Antibody Fv variants against a bacterial tetratricopeptide repeat protein

Target sequence: MAIQHLQALELAAQGDWNGAHRLIQNYEDSFACMIHGYLHYVEGDKGNAAYWYQRAGRSVPASSLSEEFDRLYNLAKQI

Starting Fv, numbered sequentially along each chain: VH: EVQLQQSGPDLVKPGASVKISCKTSGYTFKYYTMHWVKQSHGKSLEWIGGIYPKYGLTSYNQKFKDKATMTVDKSSSTGYMELRSLTSEDSAVYYCTRTNFLGRRIQKLDYWGQGTLVTVSS VL: DIQMTQTTSSLSASLGDRVTITCSASQGISNYLNWYQQKPDGTVKLLIYYTSNLASGVPSRFSGSGSGTDYSLTISNLEPEDIATYYCQQSYSLPFTFGGGTKLEIK

Backbone model:
């Protein structure tokens, strides 16, 4: 499990969006790109969300914000 | 209507532990981080930590990491905070509060419990 | 940790007055600043979030302003129910920190 993925999601869950963003923006692996895209998705920044999800080979999710957080968190725990 | 209802006041001896409950209603408990806040006798408020109920994810103010333990019971929509090894410095009113929906950039503590007085004396 | 300072610990004013309570941060907090009201019975309520947004149900006589390190809460047309202590709080980074509070009394 790469520690930066889980740490960024934990910061976001605690309300430290800026901390999560500062951490994850330094990484460009597919999973980091999804987390980065999620941070923009939760704030309604459609352009940046699409950019980062596309870098992970995905579109912006159709699911709710809570469902996407759950998906990303479960992925971070499995790795 | 969102409500956070805390357990009643506690009078405890030094060295003991106390567990404060915060029962919630009116919202989907598992998706809103619950925070705990200390207020010593007429003084400022100190953030103790937060717990995201769905996964039990915690973050603690470093000052309180060896003093407080936060837990949740999702089936009863209730959060708990245990304070251990109590001293007179732990005498305070303790609040539970919730933040707005998970992951939002603009965070606010929008609903608060009524507070629980803990008095540590021998 | 970001230190939040409210230099005025208590303030007396008359009904109908306009009152301004100030709060400063030890570093820039990019408008991540909330205000809370604590009534004498201990009840705490959110008044203002993100510098200037009124929380649900809060009267329009409350307003907030500021930027960078310097923020203020203004109460226009002071009413008896405004007897309380007012706290600022930064939500820029963990740990969340609060100002020392400003107790408002009515003459």
């Amino acid at each position: 499990m790469a520690i930066q993925h889980l740490q960024a999601l934990e910061l976001a869950a605690q309300g430290d969006w800026n901390g999560a963003h500062r951490l994850i923006q330094n990484y460009e692996d597919s999973f980091a790109c999804m987390i980065h895209g999620y941070l923009h998705y939760v704030e309604g920044d459609k352009g940046n969300a699409a950019y980062w999800y596309q870098r992970a080979g995905r579109s912006v999710p159709a699911s709710s914000l809570s469902e996407e957080f759950d998906r990303l968190y479960n992925l971070a725990k499995q790795i | 209507e969102v409500q956070l209802q805390q357990s009643g006041p506690d009078l405890v001896k030094p060295g003991a532990s106390v567990k404060i409950s915060c029962k919630t209603s009116g919202y989907t408990f598992k998706y809103y981080t619950m925070h705990w806040v200390k207020q010593s006798h007429g003084k400022s408020l100190e953030w103790i930590g937060g717990i995201y109920p769905k996964y039990g994810l915690t973050s603690y103010n470093q000052k309180f990491k060896d003093k407080a333990t936060m837990t949740v019971d999702k089936s009863s929509s209730t959060g708990y905070m245990e304070l251990r090894s109590l001293t007179s410095e732990d005498s305070a009113v303790y609040y539970c509060t919730r933040t707005n929906f998970l992951g939002r950039r603009i965070q606010k503590l929008d609903y608060w419990g009524q507070g629980t007085l803990v008095t540590v004396s021998s | 940790d970001i230190q939040m300072t409210q230099t005025t610990s208590s303030l007396s004013a008359s009904l109908g007055d306009r009152v301004t309570i100030t709060c400063s941060a030890s570093q820039g907090i990019s408008n991540y600043l909330n205000w809370y009201q604590q009534k004498p019975d201990g009840t705490v309520k959110l008044l203002i979030y993100y510098t200037s947004n009124l929380a649900s149900g809060v009267p329009s006589r409350f307003s907030g302003s500021g930027s960078g390190t310097d923020y203020s809460l203004t109460i226009s047309n002071l009413e008896p129910e405004d007897i309380a202590t007012y706290y600022c709080q930064q939500s820029y980074s963990l740990p969340f920190t609060f100002g020392g509070g400003t107790k408002l009394e009515i003459k």

All structures and binding outcomes here are computed, and none has been tested by experiment.

(1) Heavy-chain Y31W/T33S/T58I reduces predicted binding relative to the starting Fv, the initial parent. In the parent's CDR-H1, Y31 rests against target S66 and T33 hydrogen-bonds to the backbone of target A13, while T58 in CDR-H2 only grazes target Q14. The mutant cannot be placed reliably on the target, so its contacts are unknown and no single change can be blamed.

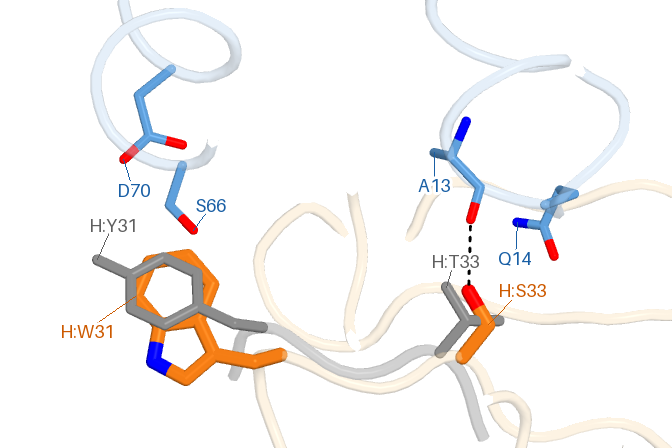
Heavy-chain T33S and Y31W near target A13, Q14, S66 and D70, with old side chains gray, new ones orange and target residues blue. Throughout, dashed lines are the polar contacts of just the one model drawn; the text counts only contacts that most of the models share.

(2) Heavy-chain T33Q/R104P/R105E with light-chain F96I is expected to hurt. In the parent's CDR-H3, R104 hydrogen-bonds to the backbone of target V42, and R105 lies against target W17 and E43. Light-chain F96 is peripheral. No dependable complex emerges, but proline could distort the loop, and glutamate could be repelled by E43.

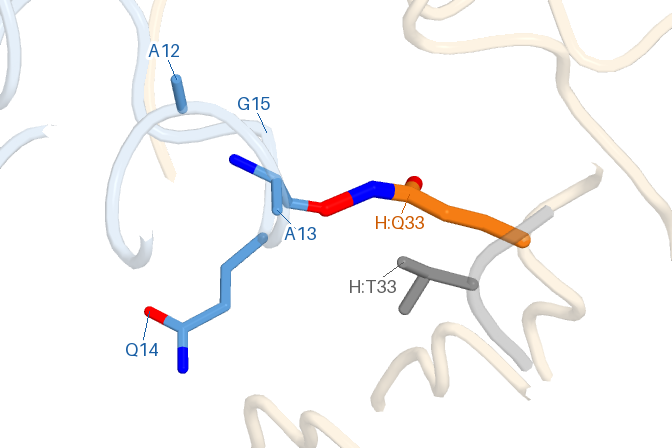
Heavy-chain T33Q beside target A12, A13, Q14 and G15.

(3) With heavy-chain Y52L/S59L in CDR-H2, predicted binding is essentially unchanged, and the parent stays. Y52 packs against target A13 and F69, which the smaller leucine only brushes. L59 meets target Q14 as serine did. Heavy-chain Y55 gains contact with F69, perhaps offsetting the lost ring.

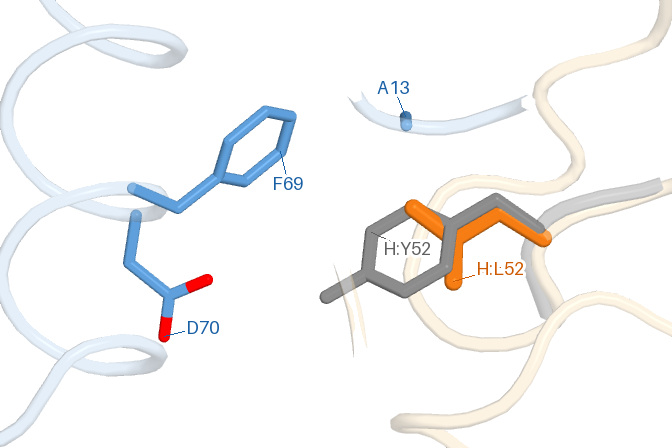
Heavy-chain Y52L with target A13, F69 and D70.

(4) Predicted binding is reduced by heavy-chain Y52K/R104I, and the mutant's position on the target is uncertain. Lysine brings a charge where tyrosine covered the nonpolar target A13 and F69, a plausible mismatch. Isoleucine also lacks the polar end of R104, though the two effects cannot be separated.

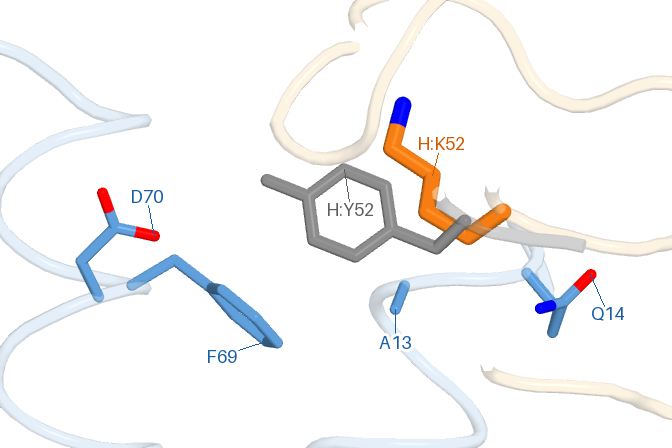
Heavy-chain Y52K near target A13, Q14, F69 and D70.

(5) Heavy-chain Y55G/R104K/R105Y/Q107E also lowers predicted binding, leaving no trustworthy model of the complex. The parent's Y55 hydrogen-bonds to target D70 and leans on target Y73, and glycine can reproduce neither side-chain interaction. The other changes alter the CDR-H3 residues facing target G15, W17, V42 and E43, removing positive charge and adding negative charge near an acidic residue.

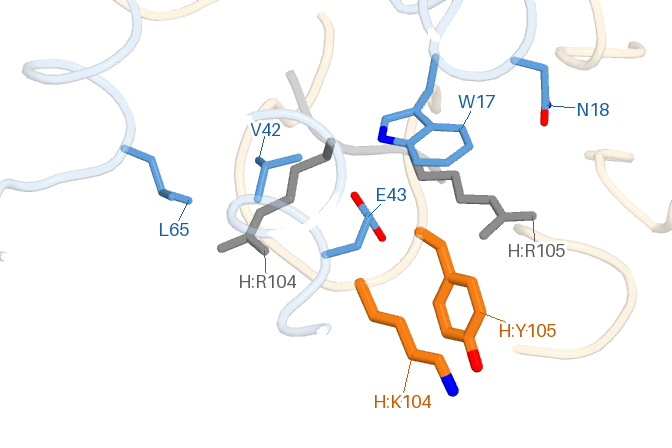
Heavy-chain R104K and R105Y, laid onto the parent's pose, near target W17, N18, V42, E43 and L65.

(6) Heavy-chain Y31V/Y52S/L57N is expected to hurt. In the parent, L57 packs against target E10 and Y73, and its backbone hydrogen-bonds to target Q14. The mutant's contacts cannot be established, but small polar side chains at 52 and 57 probably cover the surface around target A13, F69 and Y73 poorly. Valine also shortens the reach toward target S66.

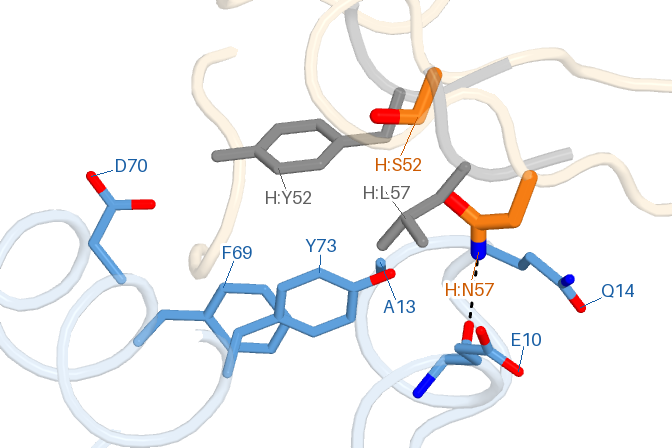
Heavy-chain L57N and Y52S with target E10, A13, Q14, F69, D70 and Y73.

(7) Combining heavy-chain Y31S/L57Q with light-chain Y32L/Y92D reduces predicted binding. Heavy-chain position 57 again turns polar, and the rings that meet target S66 and, from CDR-L1 and CDR-L3, target N18 are removed. Lost packing is a reasonable explanation, although no reliable structure supports it.

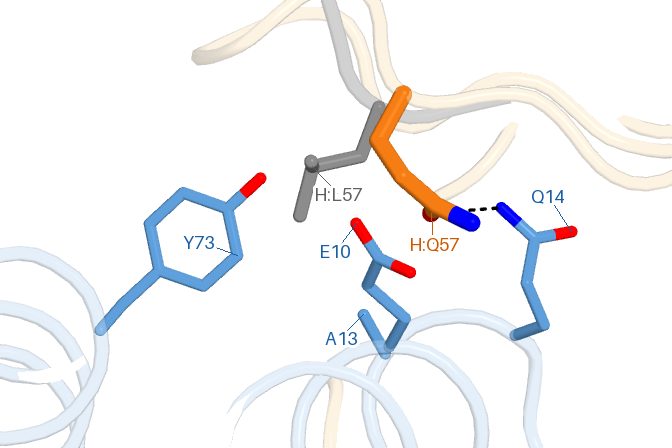
Heavy-chain L57Q beside target E10, A13, Q14 and Y73.

(8) For heavy-chain K54G/Y55F, predicted binding is reduced. Both parent residues engage target D70, K54 through a salt bridge and Y55 through a hydrogen bond. The mutant has no well-defined placement, but it lacks both the charge and the hydroxyl, which suggests that this carboxylate needs polar partners.

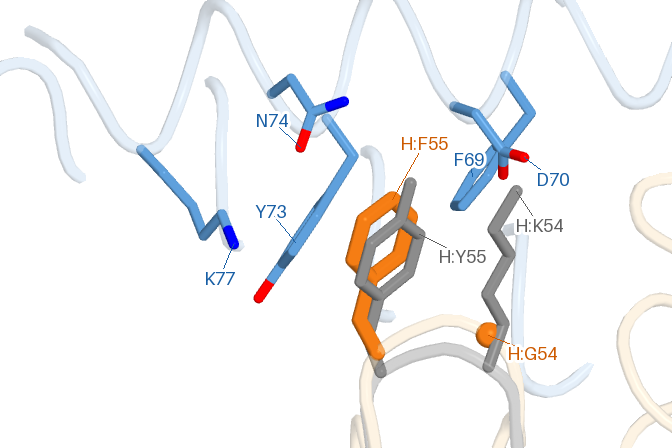
Heavy-chain Y55F and K54G near target F69, D70, Y73, N74 and K77.

(9) Heavy-chain R104M with light-chain S93Y leaves predicted binding about the same and is not carried forward. Methionine gives up the hydrogen bond to target V42 and only skims V42 and L65. In CDR-L3, where serine scarcely reached target D16, tyrosine packs against target N18, G19 and R22 and hydrogen-bonds to R22. Gain and loss may cancel, or both may be minor.

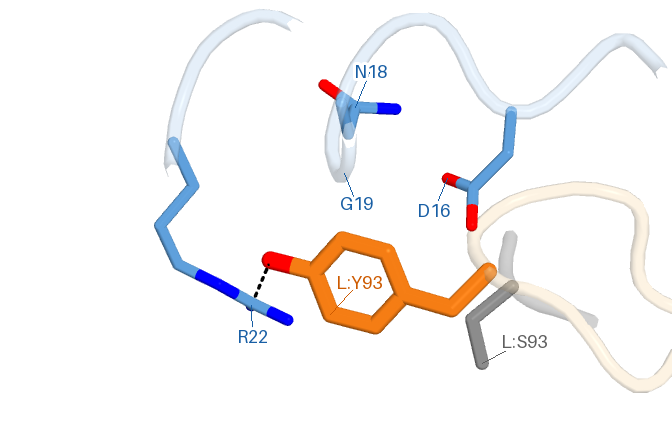
Light-chain S93Y with target D16, N18, G19 and R22.

(10) Heavy-chain G50K/Y55F with light-chain S93N is expected to hurt, and no convincing complex is obtained. The backbone of G50 hydrogen-bonds to target Q14 in the parent, so a long lysine could crowd that approach. F55 again lacks a hydroxyl for target D70, while the light-chain change affects only a marginal contact.

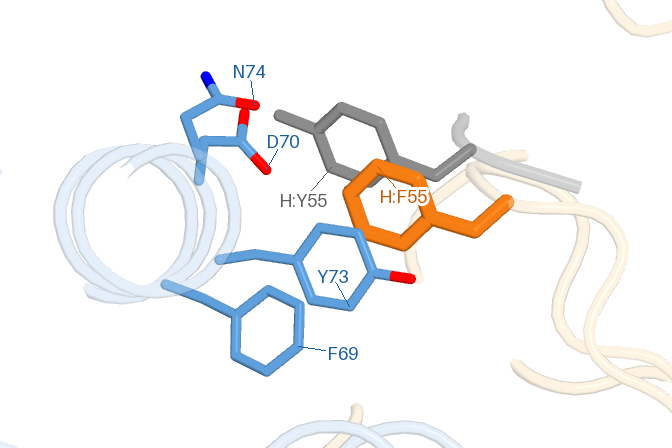
Heavy-chain Y55F near target F69, D70, Y73 and N74.

(11) Predicted binding falls with heavy-chain Y55K/R105Y, whose contacts remain unresolved. Lysine could in principle pair with target D70, but it offers no ring to target Y73. Tyrosine at 105 removes a positive charge beside target E43. Either could be responsible.

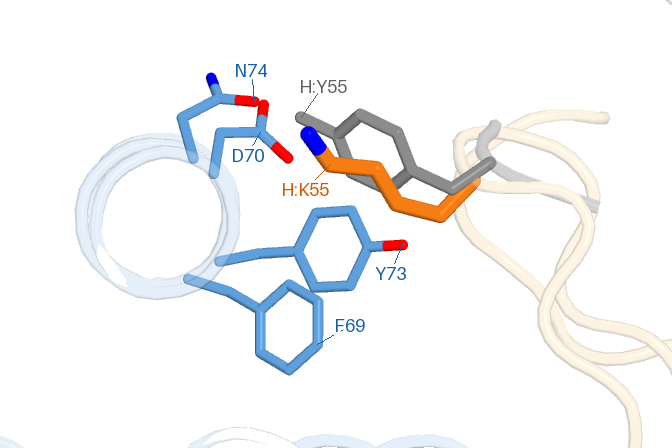
Heavy-chain Y55K, laid onto the parent's pose, near target F69, D70, Y73 and N74.

(12) Heavy-chain K54R/L57I/L102F greatly improves predicted binding and becomes the parent. R54 preserves the salt bridge to target D70. I57 retains leucine's contacts and adds target A13 and F69, while F102 in CDR-H3 keeps A13 and F69 and extends to target S66. Heavy-chain Y55 also reaches F69. Fuller nonpolar packing around F69 probably outweighs the loss of heavy-chain Y31's contact with S66 and the T33 and Y52 contacts with A13, though no change is tested alone.

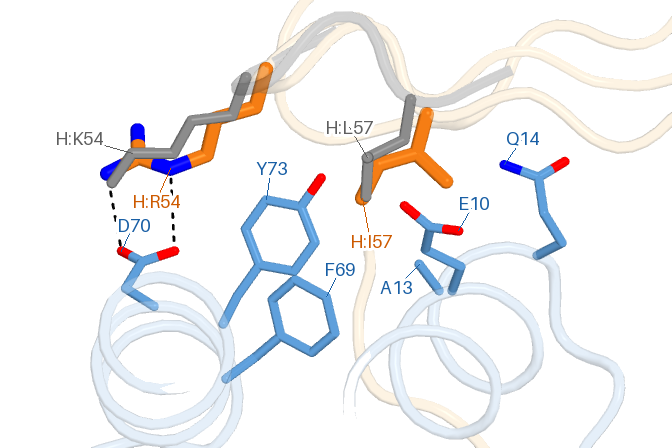
Heavy-chain L57I and K54R with target E10, A13, Q14, F69, D70 and Y73.

(13) Predicted binding is improved again by heavy-chain F101P/G103R/R105K/I106L, the next parent. F101 had no persistent contact in the preceding design, whereas proline sits against target A13. R103 packs against target L65, which glycine hardly reached. K105 stays positive but gives up target W17 and E43, and neither residue at 106 makes a stable contact. Heavy-chain Y31 and T33 regain their contacts, while I57 and F102 leave A13 and Y55 stops packing against target D70. The benefit may come from a reshaped CDR-H3.

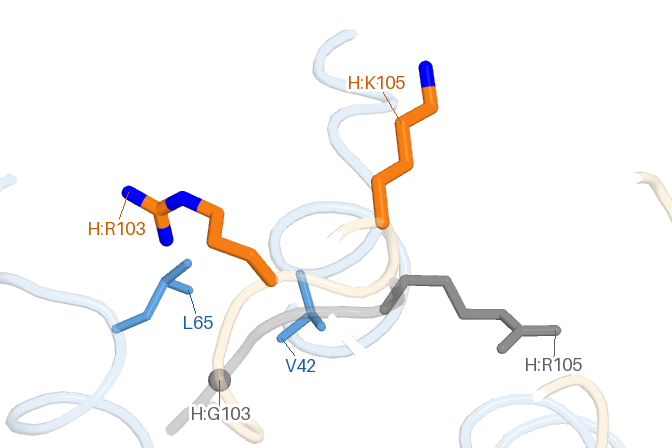
Heavy-chain R105K and G103R near target V42 and L65, with the old binder laid onto the new pose.

(14) Heavy-chain T33V/Q107Y is expected to help and is carried forward. Valine loses threonine's hydrogen bond to target A13, so that bond appears dispensable. Y107 keeps glutamine's contact with target G15 and adds W17, plausibly because a broad ring suits tryptophan. Heavy-chain I57 and light-chain L94 gain packing against target Q14, and heavy-chain Y55 regains it against D70, although Y52 leaves target F69.

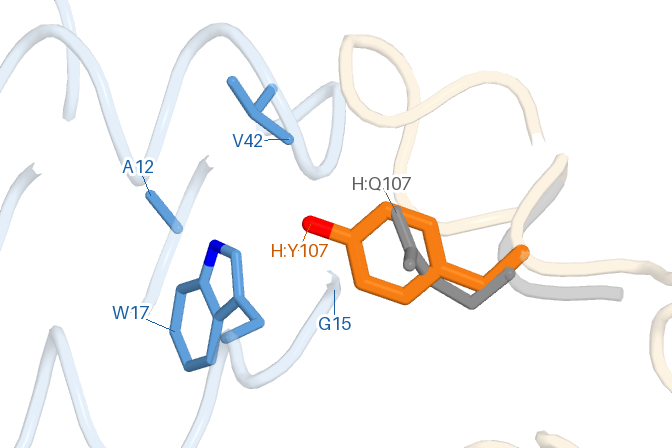
Heavy-chain Q107Y with target A12, G15, W17 and V42.

(15) Heavy-chain Y31R/Y55Q/R103Y with light-chain S91G sharply reduces predicted binding, so the parent stands. R31 only brushes target S66. Q55 keeps the hydrogen bond to target D70 and the contact with Y73, and adds a bond to K77, but no longer packs against F69 or D70. Y103 still meets target L65, and light-chain position 91 remains marginal. Contacts elsewhere shift both ways. The lost tyrosine rings may matter most, but the contacts do not fully explain so large a decline.

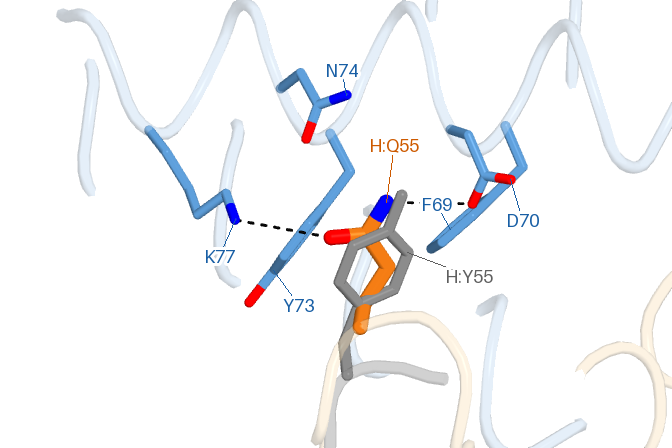
Heavy-chain Y55Q near target F69, D70, Y73, N74 and K77.

The best design is mutant 14, with predicted binding far better than at the start and a confidently modelled interface. It carries heavy-chain T33V/K54R/L57I/F101P/F102 changes together with G103R/R105K/I106L/Q107Y, F102 replacing the original leucine, and its light chain is unaltered.

Final sequence: VH: EVQLQQSGPDLVKPGASVKISCKTSGYTFKYYVMHWVKQSHGKSLEWIGGIYPRYGITSYNQKFKDKATMTVDKSSSTGYMELRSLTSEDSAVYYCTRTNPFRRKLYKLDYWGQGTLVTVSS VL: DIQMTQTTSSLSASLGDRVTITCSASQGISNYLNWYQQKPDGTVKLLIYYTSNLASGVPSRFSGSGSGTDYSLTISNLEPEDIATYYCQQSYSLPFTFGGGTKLEIK

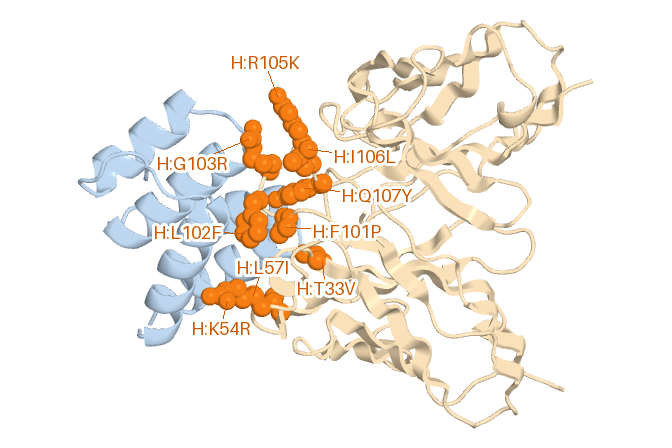
The final complex, with the target pale blue, the binder pale orange and side chains that differ from the start as orange spheres.

The predictions favor nonpolar and aromatic cover for target A13, L65, S66, F69 and Y73, supplied by heavy-chain Y31, Y52, Y55, I57, P101 and F102 and supplemented by R103. Target D70 is best served by a positive residue at heavy-chain 54 and tyrosine at 55, which offers both a ring and a hydroxyl. Heavy-chain Y107 covers target G15 and W17, while R104 packs against W17 and V42 and forms a salt bridge with E43. Light-chain Y92 meets target N18, and L94 meets Q14 and D16.

The predictions argue against polar replacements at heavy-chain 52 and 57, replacing Y31 or Y55, and acidic residues at 105 or 107. Because every mutant combines several changes, these preferences are inferences from groups of changes.